A phenylalanine in a loop just beyond the end of a helix is the most distinctive residue of this site on a bacterial VOC domain-containing protein. The binder was an antibody Fv, numbered here sequentially along each chain. All structures and binding effects below were computed, and none was measured.

Target sequence: MKLNHINLGVSDVAQAVDIFGHFFGLRPARGMPVNEKMAFLHDDIGALLSVFWVSDVVYPRVFHIGFLQDTPEQVQAVHAELIGAGFQIPPPRENHGRLTFYFDAPFGVVIEVEAFLGEVKE

Starting design: VH: QVQLQQPGADLVRPGVSVKLSCKASGYTFKFYQMNWVKQRPGQGLEWIGMIVSTFNILRLSQKFKDKATLTVDKSSSTAYMQLSSPTSEDSAVYYCARIEFGPSKEAYWGQGTLVTVSA VL: DIVLTQSPASLTVSLGQRATISCRASKSRPKYELLLLEWYQQKPGQPPKLLIYRVSKLQSGIPARFSGSGSRTDFTLTINPVEADDVATYYCQQLSSQSYTFGGGTKLEIK

That phenylalanine, the target's Phe87, lay between Gly86 and Gln88, following the helix that ends in Gly84 and Ala85. A neighboring helix contributed Asp18, Ile19, His22 and Phe23. Each variant was compared with the parent sequence, the best design up to that point.

The first variant combined heavy-chain Phe55Ile with light-chain Tyr32Leu. Phe55 had rested against the target's Ile19, Phe23, Ala85 and Phe87, while Tyr32 hydrogen-bonded to its Gln76 and Glu94 and lay along Pro92, Arg93 and Leu99. The pair was predicted to diminish binding greatly. No reliable pose emerged, perhaps because smaller aliphatic side chains could not cover what the rings had.

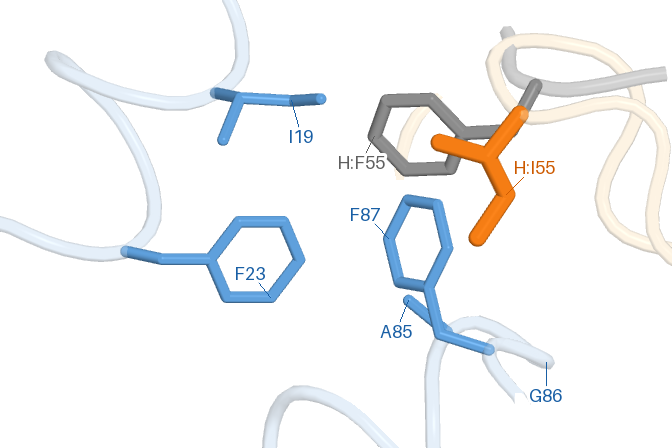
Heavy-chain Phe55Ile, overlaid on the parent pose near the target's Ile19, Phe23 and Phe87, with the old side chain gray, the new orange and target residues blue. The close-ups each come from a single predicted structure, whose polar contacts are dashed; the description keeps to bonds found in a majority of the models.

Heavy-chain Phe31Val, Ile57Pro and Gly102Thr came next. On the target, Phe31 had touched Asp18 and His22, Ile57 had covered Gly86 and Phe87, and Gly102 had grazed Ala80 and Glu81. Computed binding went down sharply. The placement was uncertain, though lost ring surface or a proline distorting CDR-H2 could have been responsible.

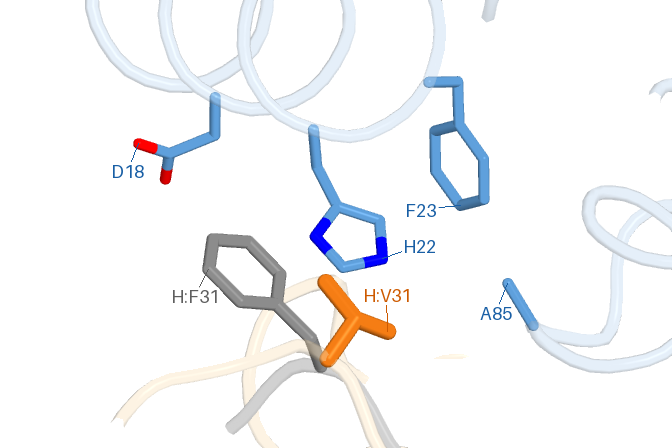
Heavy-chain Phe31Val beside the target's Asp18, His22 and Phe23.

Heavy-chain Phe55Asn was joined by light-chain Leu36Tyr and Ser97Thr. Phe55 had occupied the hydrophobic patch around the target's Phe87, Ser97 had touched its Ile83, and Leu36 had no lasting contact. This variant ranked far worse and gave no trustworthy pose. A small polar amide was probably a poor match for that patch.

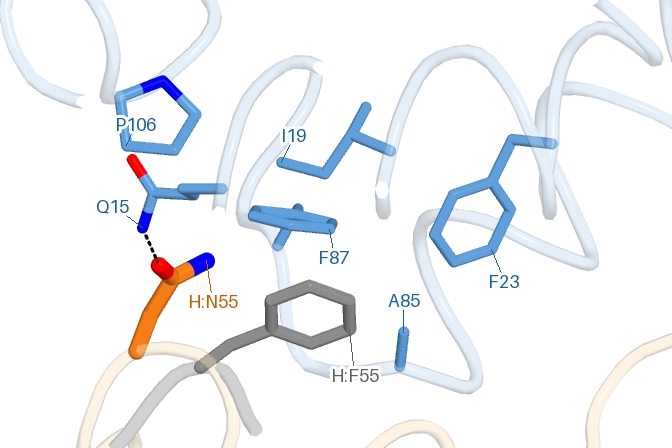
Heavy-chain Phe55Asn among the target's Ile19, Phe23, Ala85 and Phe87.

Another variant carried heavy-chain Ile57Val with light-chain Pro30Leu and Leu36Lys. Ile57 had lain over the target's Gly86 and Phe87 and Pro30 against its Pro91, with Leu36 uninvolved. Affinity was expected to fall steeply. With no dependable pose, the cause remained unclear.

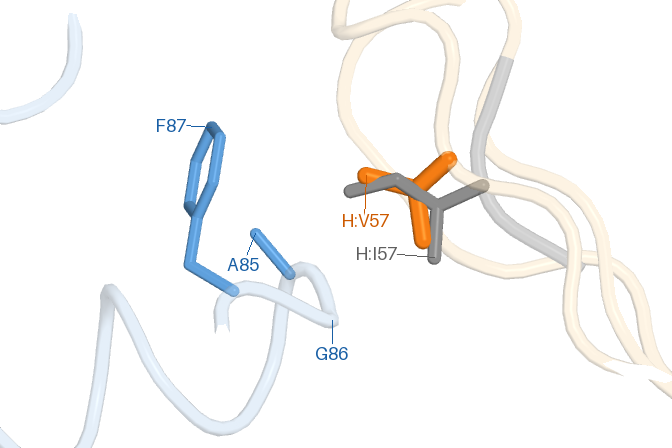
Heavy-chain Ile57Val near the target's Ala85, Gly86 and Phe87.

Heavy-chain Thr54Ser, Ile57Phe and Arg59Val all fell within CDR-H2. Thr54 had brushed the target's Asp18, Ile57 had covered its Gly86 and Phe87, and Arg59 had hydrogen-bonded to the Gly86 backbone and leaned on Gln88. The set was predicted to destabilize the complex severely. The pose was again unresolved, but valine could not have supplied arginine's hydrogen bond, and the new ring may have crowded the loop.

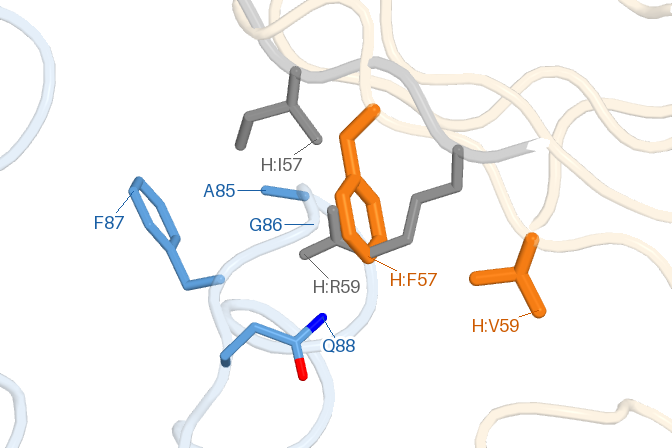
Heavy-chain Ile57Phe and Arg59Val along the target's Gly86, Phe87 and Gln88.

Light-chain Pro30Ser, Tyr32Trp and Ser96Asn were tried together. Pro30 had touched the target's Pro91, Tyr32 had spanned its Gln76 and the stretch around Glu94, and Ser96 had skimmed Ile83. The variant ranked better and became the parent sequence. Ser30 and Asn96 kept the old contacts. Trp32 retained the backbone hydrogen bond to Gln76 and reached the target's Leu117, giving up Arg93 and the hydrogen bond to Glu94. Heavy-chain Phe29 and Phe101 also engaged the target's His22, although Phe101 left Ala80 and Ile83. The broader indole may have helped, but its share could not be separated.

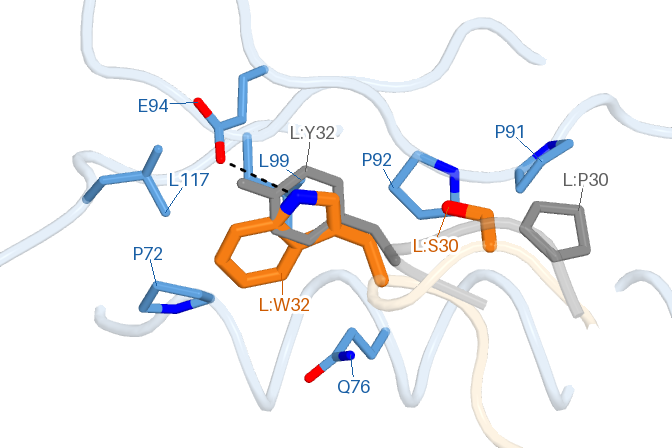
Light-chain Tyr32Trp and Pro30Ser near the target's Gln76, Pro91, Glu94 and Leu117.

Heavy-chain Val52Asn was then paired with light-chain Leu34Ile and Ser99Pro. Val52 had only grazed the target's Ala85, Leu34 had touched its Gln76 and Ala80, and Ser99 had no steady partner. These replacements were predicted to boost binding, and all were carried forward. The pose shifted, with Asn52 hydrogen-bonding to the Ala85 backbone and neither Ile34 nor Pro99 holding the target. Heavy-chain Gln33 rearranged to bond with the backbone of the target's Ile83 and Gly84, while heavy-chain Arg59 lost its bond to Gly86. Helix ends expose carbonyl groups, which plausibly suited these amide side chains.

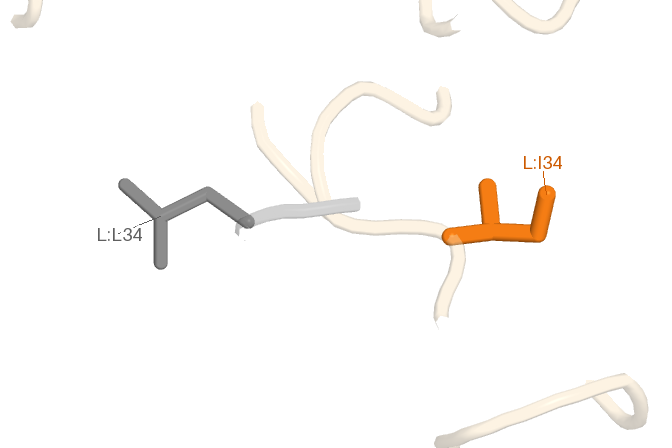
Light-chain Leu34Ile, with the old binder overlaid on the new pose and no target residue close enough to draw.

Heavy-chain Thr54Arg came with heavy-chain Leu58Ile. Thr54 had lightly touched the target's Gln15 and Asp18, and Leu58 had made no steady contact. Computed binding went down. Arg54 nevertheless formed a salt bridge with Asp18 and a hydrogen bond to the target's Ala14 backbone, while Ile58 remained out of contact. These contacts did not explain the decline.

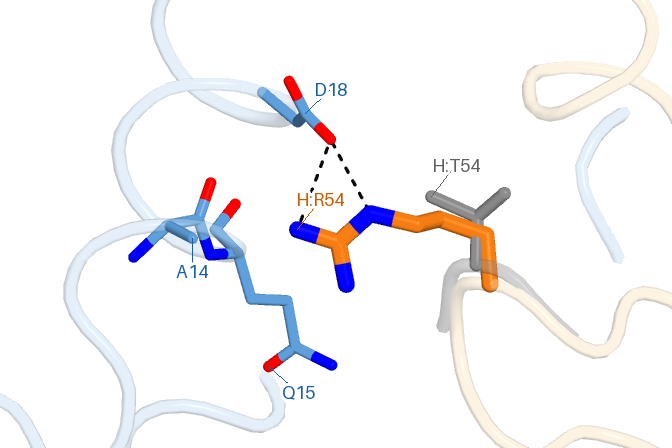
Heavy-chain Thr54Arg beside the target's Ala14, Gln15 and Asp18.

Heavy-chain Thr54Asp and Ile57Val altered the residues bordering the target's Gln15 and Asp18 and covering its Gly86 and Phe87, respectively. They were expected to reduce affinity substantially. In a shifted pose, Val57 kept the same partners and Asp54 merely brushed Gln15. Repulsion from the target's Asp18 was a plausible cause, though the shorter valine may have contributed.

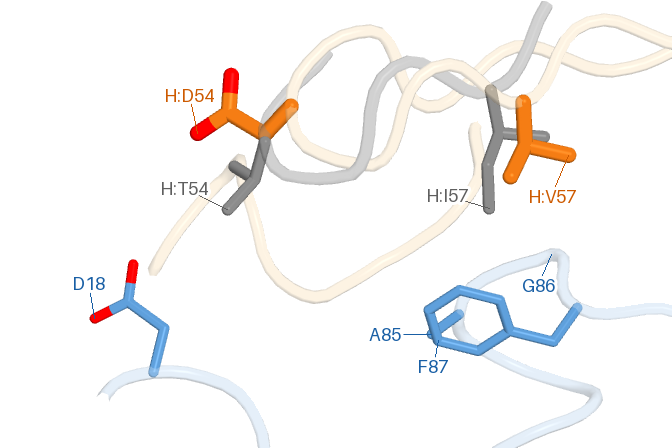
Heavy-chain Ile57Val and Thr54Asp near the target's Asp18, Gly86 and Phe87.

Heavy-chain Asn56His and light-chain Arg54Glu changed peripheral residues that had skimmed the target's Gln15 and Ala80, respectively. The variant ranked worse. His56 still grazed Gln15, and Glu54 made no lasting contact. Such faint contacts explained little, although reversing a charge near an acidic surface may have been unfavorable.

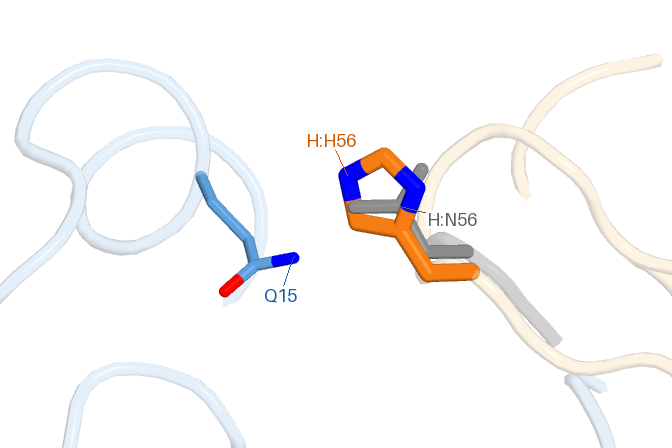
Heavy-chain Asn56His next to the target's Gln15.

Heavy-chain Phe31Ile accompanied light-chain Arg54Ile and Gln98Tyr. Phe31 had lain against the target's Asp18 and His22, while Arg54 and Gln98 had just reached its Ala80 and Gln88. A large drop in binding was predicted. Ile31 traded Asp18 for Phe23, and Ile54 lost contact. Tyr98 pressed against Gln88 and bonded to the target's Gly86 backbone, and heavy-chain Tyr32 gained a bond to its Glu81. These additions apparently could not offset losing the ring, the arginine or both.

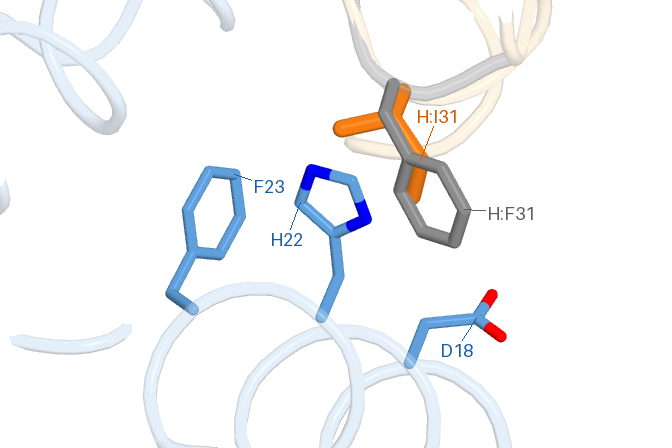
Heavy-chain Phe31Ile facing the target's Asp18, His22 and Phe23.

Heavy-chain Phe31Ser and Arg59Val replaced the ring against the target's Asp18 and His22 and an arginine by then only brushing its Gln88. Computed binding fell heavily. Ser31 made glancing contacts, Val59 had no steady partner, and the salt bridge from heavy-chain Lys30 to Asp18 disappeared. Serine was probably too small to hold this part of the loop against the helix.

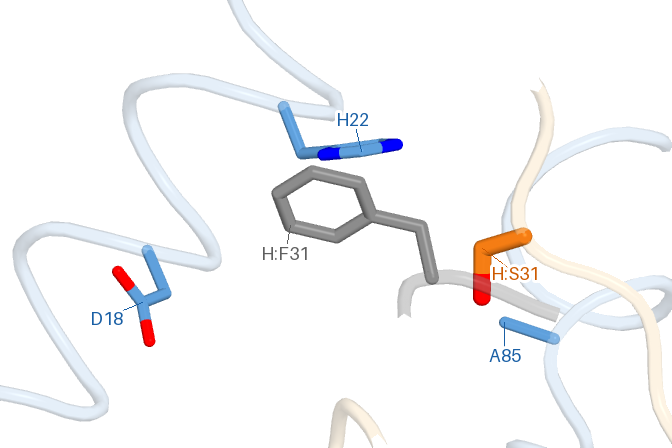
Heavy-chain Phe31Ser near the target's Asp18, His22 and Ala85.

Heavy-chain Phe55Val, Phe101Tyr and Gly102Val were combined next. Phe55 had filled the patch between the target's Gln15, Ile19, Phe23, Ala85 and Phe87, Phe101 had rested on its Ala80, Ile83 and Gly84, and Gly102 had grazed Ala80. The combination was predicted to destabilize the complex strongly. Val55 reached only Ile19 and Phe87, Tyr101 left its former partners to bond with the target's Glu81, and Val102 still grazed Ala80. The heavy-chain Lys30 salt bridge was also lost. Reduced hydrophobic coverage was a likely cause.

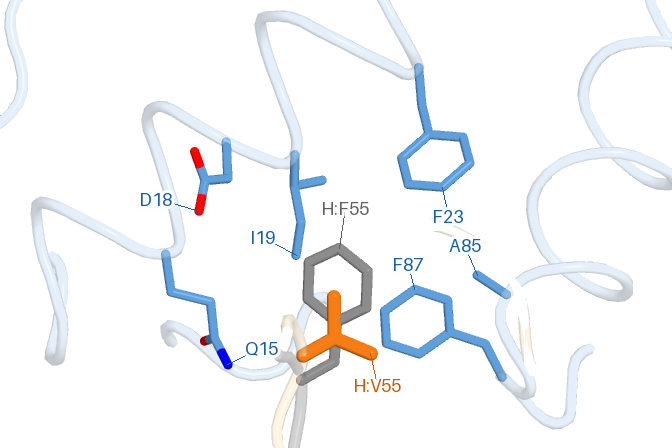
Heavy-chain Phe55Val among the target's Ile19, Phe23, Ala85 and Phe87.

Heavy-chain Phe31Leu and Phe101Tyr changed the rings lying on the target's Asp18 and His22 and on its Ala80, Ile83 and Gly84. This variant ranked far worse. Leu31 kept only His22, Tyr101 lost Gly84, and heavy-chain Lys30 again parted from Asp18. Leucine may have lacked the necessary flat surface, and tyrosine's hydroxyl may have fitted poorly against a nonpolar stretch of helix.

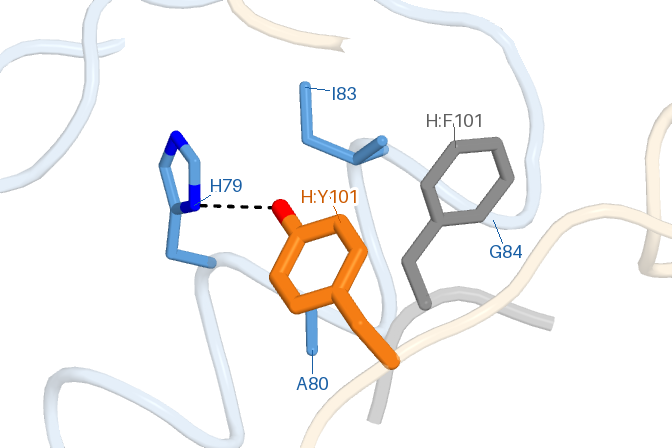
Heavy-chain Phe101Tyr over the target's Ala80, Ile83 and Gly84.

Heavy-chain Thr54Arg returned alongside heavy-chain Gly102Ser. Thr54 had skimmed the target's Gln15 and Asp18, and Gly102 its Ala80. The pair was expected to enhance affinity and was retained. Arg54 again bridged to Asp18 and bonded to the Ala14 backbone, now also lying against Gln15. Ser102 lightly touched Ala80 and Glu81, and heavy-chain Phe31 gained the target's Phe23. Arginine's charge suited Asp18, but its opposite outcome with Leu58Ile suggested that the accompanying replacement mattered.

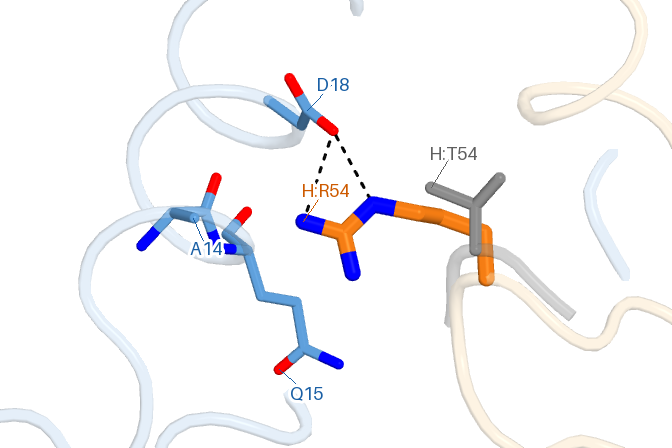
Heavy-chain Thr54Arg with the target's Ala14, Gln15 and Asp18.

That variant was the best overall, ranking far better than the start, with a confidently predicted interface.

Final design: VH: QVQLQQPGADLVRPGVSVKLSCKASGYTFKFYQMNWVKQRPGQGLEWIGMINSRFNILRLSQKFKDKATLTVDKSSSTAYMQLSSPTSEDSAVYYCARIEFSPSKEAYWGQGTLVTVSA VL: DIVLTQSPASLTVSLGQRATISCRASKSRSKWEILLLEWYQQKPGQPPKLLIYRVSKLQSGIPARFSGSGSRTDFTLTINPVEADDVATYYCQQLNSQPYTFGGGTKLEIK

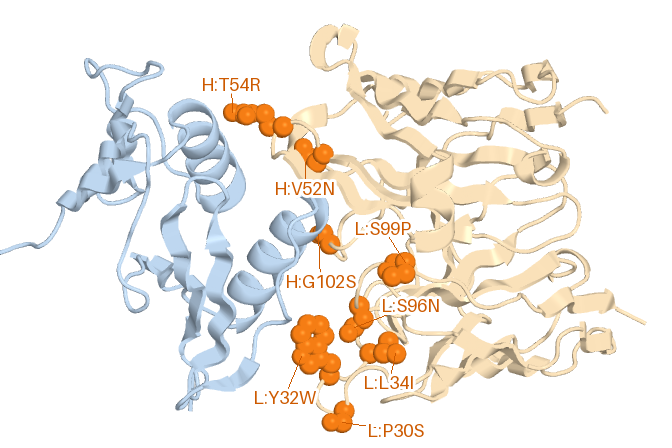
The final complex, with the target pale blue, the binder pale orange and side chains that differ from the start as orange spheres.

The predictions favored an interface carried mainly by the heavy chain. Its aromatic core placed Phe55 against the target's Ile19, Phe23, Ala85 and Phe87, Phe31 against Asp18, His22 and Phe23, and Phe101 against Ala80, Ile83 and Gly84, with heavy-chain Ile57 covering Gly86 and Phe87. Around it, the amides of heavy-chain Gln33 and Asn52 met the exposed backbone at the target's helix end. Positive side chains matched the target's acids, heavy-chain Lys30 and Arg54 at Asp18 and heavy-chain Lys105 at Glu81. The light chain's clear final contact was Gln98 on the target's Gln88.

The predictions disfavored smaller or polar residues at heavy-chain 31 and 55, tyrosine at heavy-chain 101, the replacements tried at heavy-chain 57 and 59, and an acid near the target's Asp18. Because replacements always came in groups, these preferences remained inferences, best supported where different variants agreed.